Engineer: The target is ribosome hibernation promoting factor from Pseudomonadota: MAGLRVTGHGLDLGTALRGRVEDRMAATLAKYLDPHMSGSCTGHVTLRRDGAAYRTDCVLHLVTGLTLEASGAAHDVHASFEQTADKLEKRLRRYKHKLKDHGAASHNGADIEAAYAVFAAPDDEVDDEPLDAEAEEGAHPPVVAESTRTLKRQSVSEAVTALDMTGAPVVVFVHAGTGRINVVYRRSDGAIGWVDPPGERE

The starting nanobody, numbered sequentially, is: QVQLVESGGGLVQAGGSLRLSCAASGSVSSINDMGWYRQAPGKERELVAAISSSGDYTYYADSVKGRFTISRDNAKNTVYLQMNSLKPEDTAVYYCAADNWDEGRTYWGQGTQVTVSS

Co-folded model of the target and the binder:
Amino acid sequence: MAGLRVTGHGLDLGTALRGRVEDRMAATLAKYLDPHMSGSCTGHVTLRRDGAAYRTDCVLHLVTGLTLEASGAAHDVHASFEQTADKLEKRLRRYKHKLKDHGAASHNGADIEAAYAVFAAPDDEVDDEPLDAEAEEGAHPPVVAESTRTLKRQSVSEAVTALDMTGAPVVVFVHAGTGRINVVYRRSDGAIGWVDPPGERE
Amino acid sequence: QVQLVESGGGLVQAGGSLRLSCAASGSVSSINDMGWYRQAPGKERELVAAISSSGDYTYYADSVKGRFTISRDNAKNTVYLQMNSLKPEDTAVYYCAADNWDEGRTYWGQGTQVTVSS
Repeated sequence: MAGLRVTGHGLDLGTALRGRVEDRMAATLAKYLDPHMSGSCTGHVTLRRDGAAYRTDCVLHLVTGLTLEASGAAHDVHASFEQTADKLEKRLRRYKHKLKDHGAASHNGADIEAAYAVFAAPDDEVDDEPLDAEAEEGAHPPVVAESTRTLKRQSVSEAVTALDMTGAPVVVFVHAGTGRINVVYRRSDGAIGWVDPPGERE
Repeated sequence: QVQLVESGGGLVQAGGSLRLSCAASGSVSSINDMGWYRQAPGKERELVAAISSSGDYTYYADSVKGRFTISRDNAKNTVYLQMNSLKPEDTAVYYCAADNWDEGRTYWGQGTQVTVSS
């Protein structure tokens, strides 16, 4: 698969492990995608040591514009990859069924750019008395990254598909029918929550 | 250090079988995957087959799938390559290899000659 990169972080992958990863991914894509689609996919599989265990992360970019993401962890690097591949296969199987519905929509109206910030994870323990003004500064953890995010114009059904395909905890999007900012997310009970706030002037 | 000693090479007629063995010694706990490579005269060394430390995961080159079987005896730290239905194009020096992913190193044996006559 020409568009797939396989890399190690904290590991130097041998030819055998790399070959096995490439073969499994190619076979999985060929099973669920048309030959020209599977040959045109791009992506990245990263295998890394994670403490006493190993983690595999995979991101695939399909020619249709969809992104699939999955991760797995195990004490054996081959097993961590198999978990990731199994999750991707399950999502590809679901995706194949949705493609049979000839309703892939082109929506009028623009996506929206939104400000995006990442806060540092809160410290679980206060190991010292405050040494300076840091404890007094803000109501939130320090910002460690800032950028923009594109909020795609989608139907609720499309947003749920994106949630499922990426494994993301939440998708924030522009509702294609109303233009309002909407949110879908995975609830702790496994169901999907949908939040449809009222428009402005509310 | 890891040391690898191959055995089992030789001359065989086309359609025949051979079994290669590779015994690992030294710092064997540092070995991740083990396998077999081959190199014919004037050609690049190529991966033939590999097996994980647990023995649960295997890999074969397309040219040998269905004919070669790799297996592992962890009590003896030994890896085997059963080669069936041999063809003249399988003629090569076969090298045992062991990967250490933390060091980014591959350890190699001395090689054993396999010759398949027509």

Analyst: All structures and binding outcomes here come from computational prediction, not measurement.

Engineer: The first trial is Y57H, in the nanobody's CDR2. The tyrosine lies against the target's helical residues R20, H78 and E82. What happens?

Analyst: Predicted affinity falls, and no reliable pose emerges. Histidine's smaller, more polar ring may cover that surface less well.

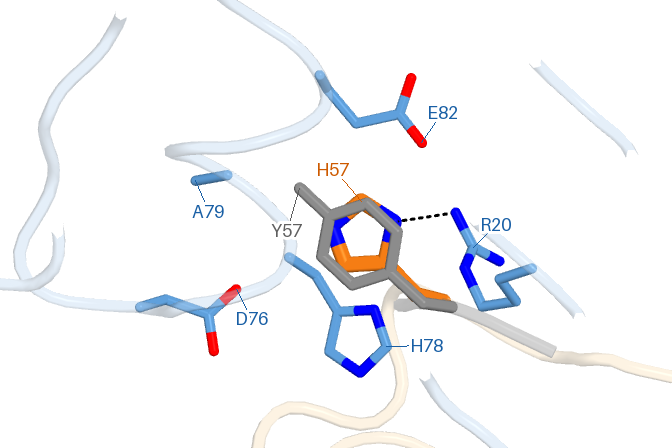
Y57H near target R20, H78 and E82, with the old side chain gray, the new one orange and target residues blue. Dashes in these pictures mark polar contacts in a single prediction; the text goes by what most predictions agree on, which may be fewer bonds.

Engineer: What about D33S in CDR1? The aspartate hydrogen-bonds to target H78.

Analyst: The predicted effect is negative, with the docking uncertain. Serine is shorter and uncharged, so it may be a poorer partner for that histidine.

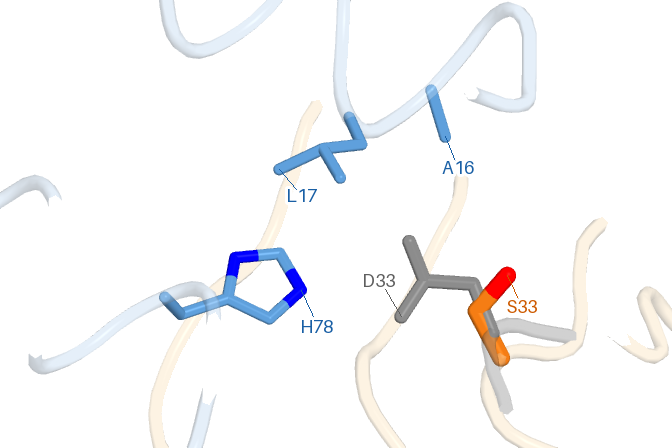
D33S laid onto the earlier pose, near target A16, L17 and H78.

Engineer: Suppose D33V, Y57N and W101F come together. D33 and Y57 both contact target H78. W101, in CDR3, bonds backbone to backbone with target D12 and touches D12, L13, L17 and V77.

Analyst: Predicted affinity drops, without a trustworthy pose. Valine's side chain cannot hydrogen-bond and asparagine has no ring, but this trial cannot assign blame.

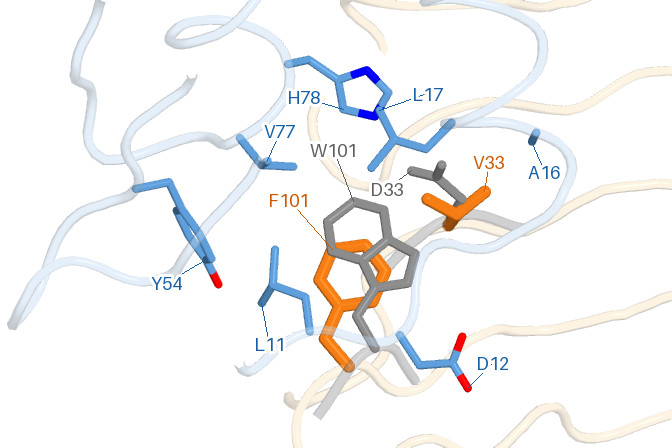
W101F and D33V laid onto the earlier pose, near target D12, L17, V77 and H78.

Engineer: And W101F alone, replacing the tryptophan beside the target's D12 loop?

Analyst: Predicted affinity rises, making this the template, the best design so far. Phenylalanine keeps those contacts and adds target G14. Binder Y57 reaches D76 and the T58 backbone bonds to R20, while S52 slips off H78. The smaller ring probably fits this largely hydrophobic patch better.

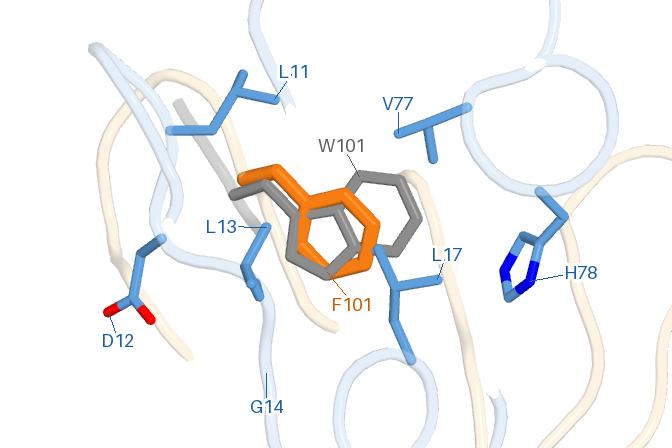
W101F among target D12, L13, G14, L17 and V77.

Engineer: Next is S52N in CDR2, where serine only grazes target D76 and H78.

Analyst: The predicted effect is strongly negative, and the model finds no convincing pose. Asparagine could suit those polar neighbors, so the contacts leave this unexplained.

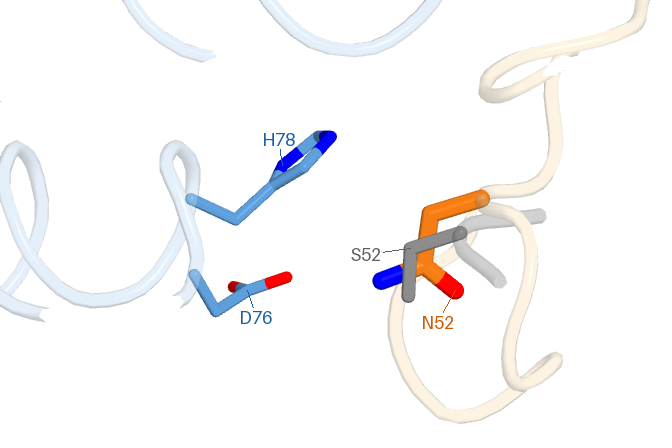
S52N beside target D76 and H78.

Engineer: How does D102F fare? This CDR3 aspartate forms a salt bridge with R49, on a target strand.

Analyst: Predicted affinity falls. Phenylalanine rests against R49 and binder S52 regains H78, but that apparently does not replace the charge pairing.

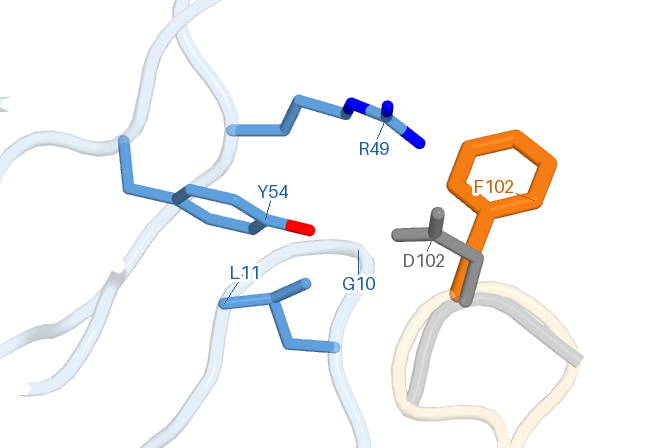
D102F near target R49 and Y54.

Engineer: T58W changes the CDR2 threonine whose backbone bonds to target R20.

Analyst: There is a steep fall in predicted affinity, with no dependable pose. A backbone bond needs no particular side chain, so tryptophan's bulk may instead disturb how CDR2 sits.

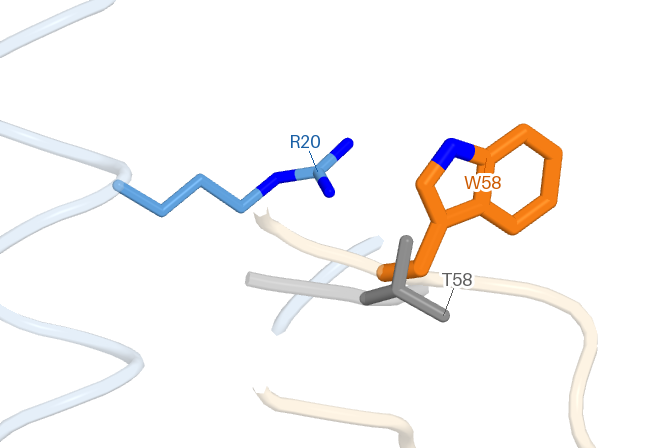
T58W beside target R20.

Engineer: Take N32F, D33Y and S52Y together. In CDR1, N32 hydrogen-bonds to target Y54 and D33 to H78, while S52 brushes D76 and H78.

Analyst: Predicted affinity falls sharply, and the binder's placement is unclear. Three new rings could crowd the interface, though their separate effects are unknown.

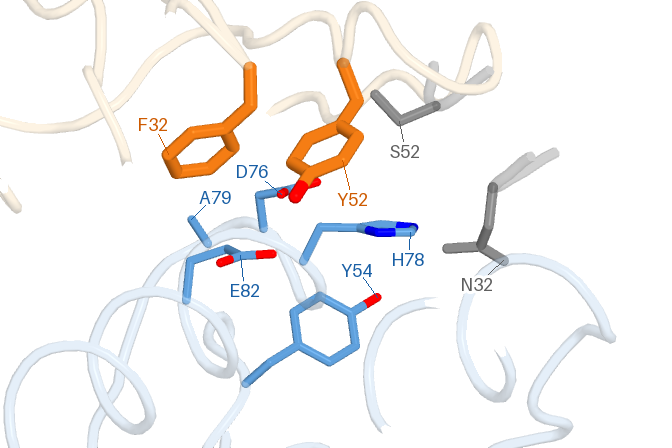
S52Y and N32F near target Y54, D76 and H78.

Engineer: What does N32M do, at the asparagine bonded to target Y54?

Analyst: Predicted affinity is essentially unchanged, so the template stays. Methionine leans on Y54, binder D102 now touches and hydrogen-bonds to that tyrosine, and S52 meets H78. However, D33 loses its bond to H78 and Y57 leaves D76. Gains and losses seem to cancel.

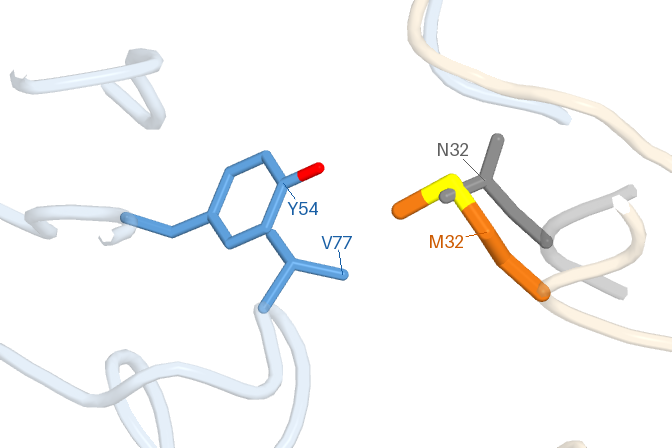
N32M near target Y54 and V77.

Engineer: Now A50K in CDR2. The alanine makes only faint contact with target A16.

Analyst: The predicted effect is heavily negative, and no pose is convincing. There is probably little room for a long, charged side chain against that helix.

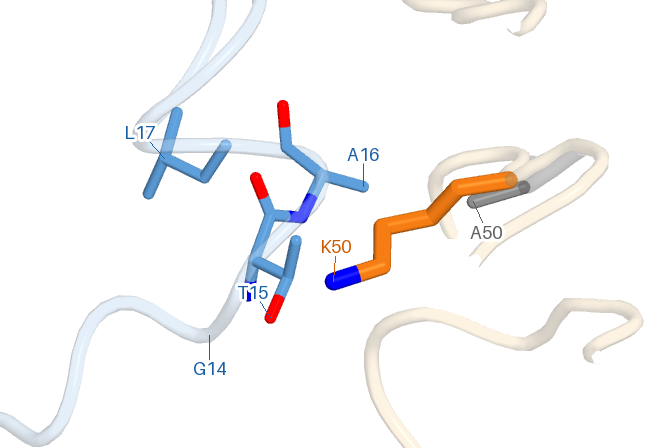
A50K laid onto the earlier pose, near target T15, A16 and L17.

Engineer: This trial combines N32M, S52N and D99H. N32 bonds to target Y54, S52 skims D76 and H78, and D99 in CDR3 scarcely reaches G14.

Analyst: Predicted affinity rises, and all three mutations enter the template. M32 lies against Y54, while N52 hydrogen-bonds to D76 and touches H78. H99 bonds to the D12 backbone and contacts D12 and G14. Binder D102 engages Y54, although Y57 loses D76 and F101 stops packing against D12.

Histidine may help by removing a negative charge near the target's acidic D12, but D99H is never tried alone. Since S52N by itself is strongly unfavorable in the predictions, its value appears to depend on the other mutations.

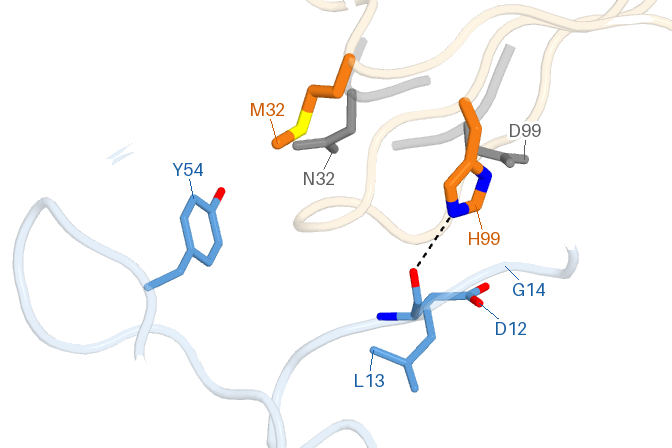
D99H and N32M near target D12, G14 and Y54.

Engineer: What about F101H? The phenylalanine has its backbone bond to target D12 and nestles against L13, L17 and V77.

Analyst: The predicted effect is about neutral, and F101 stays. Histidine keeps these contacts and adds hydrogen bonds to the D12 and L13 backbone. Those may just offset the cost of burying a more polar ring.

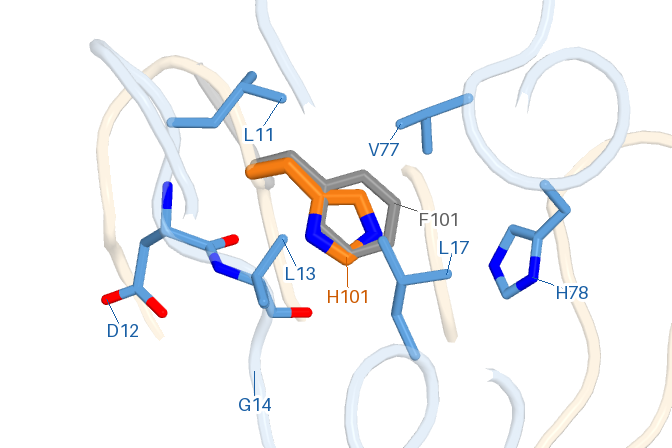
F101H among target D12, L13, L17 and V77.

Engineer: D56E lengthens a CDR2 residue that has no lasting contact with the target.

Analyst: The predicted effect is positive, so E56 joins the template. Glutamate keeps the charge and makes no consistent contact either, so the contacts do not explain the gain.

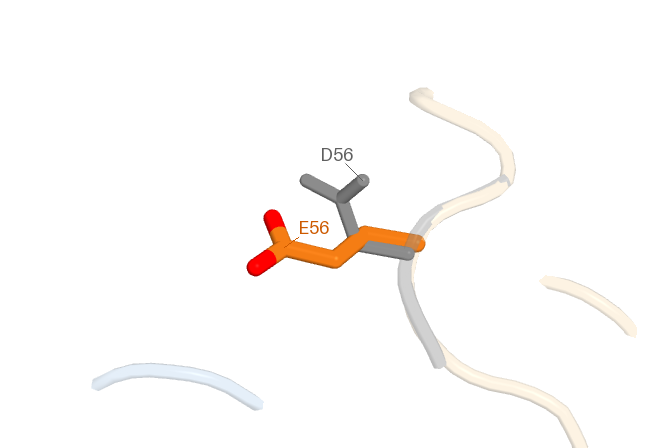
D56E, with no target residue close enough to draw.

Engineer: And N52F? The asparagine bonds to target D76 and rests on H78.

Analyst: Predicted affinity drops steeply. Phenylalanine touches A16, R20 and H78 but cannot keep the D76 bond. Binder T58 loses its bond to R20, D102 loses its bond to Y54, and Y59 leaves A16. The ring probably pushes the binder out of position.

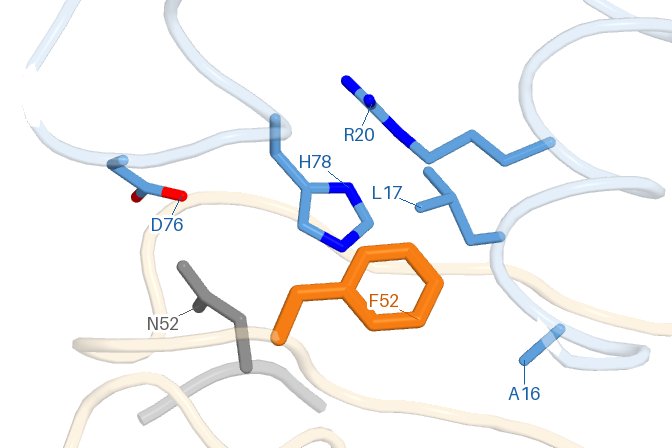
N52F among target A16, R20, D76 and H78.

Engineer: F101W restores the starting residue, where phenylalanine bonds through its backbone to target D12 and contacts L13, L17 and V77.

Analyst: The predicted effect is strongly negative. Tryptophan still touches those hydrophobic residues, but the backbone bond disappears. Binder H99 also stops packing against G14, and D102 against R49. Tryptophan makes that backbone bond in the starting design, so its bulk seems harder to accommodate in this template.

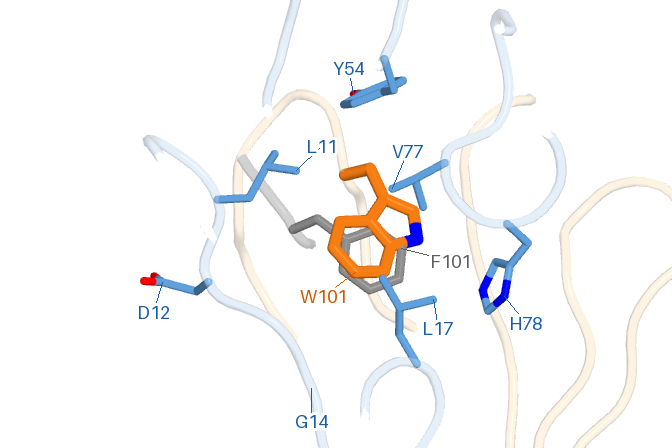
F101W among target D12, G14, L17 and V77.

Engineer: Which design is best overall?

Analyst: The one carrying N32M, S52N, D56E, D99H and W101F. Its predicted affinity is far above the starting design's, and its modelled interface is moderately confident.

Its sequence is: QVQLVESGGGLVQAGGSLRLSCAASGSVSSIMDMGWYRQAPGKERELVAAINSSGEYTYYADSVKGRFTISRDNAKNTVYLQMNSLKPEDTAVYYCAAHNFDEGRTYWGQGTQVTVSS

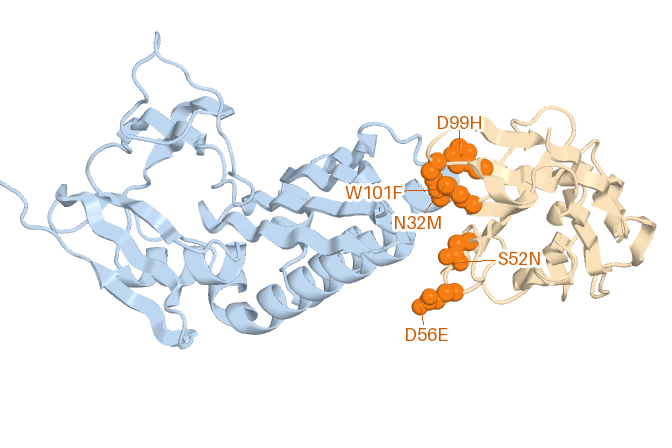
The final complex, with the target pale blue, the binder pale orange and side chains that differ from the start as orange spheres.

Engineer: What does this target want from a binder?

Analyst: In CDR3, the predictions favor a compact ring at 101, phenylalanine or histidine, against target L13, L17 and V77, with its backbone bonded to D12. They also favor an acidic residue at 102, paired with R49.

Along the target's helices, they favor binder Y57 across R20, H78 and E82, and D33 bonded to H78. Binder L47, T58 and Y59 complete the contact with the helix spanning T15 to R20. M32, N52 and H99 are favored as a set, meeting target Y54, D76 and D12 respectively, while E56 is preferred for no evident reason.

The predictions argue against lysine at 50, aromatic bulk at 52 or 58, tryptophan at 101, and shrinking D33 or Y57.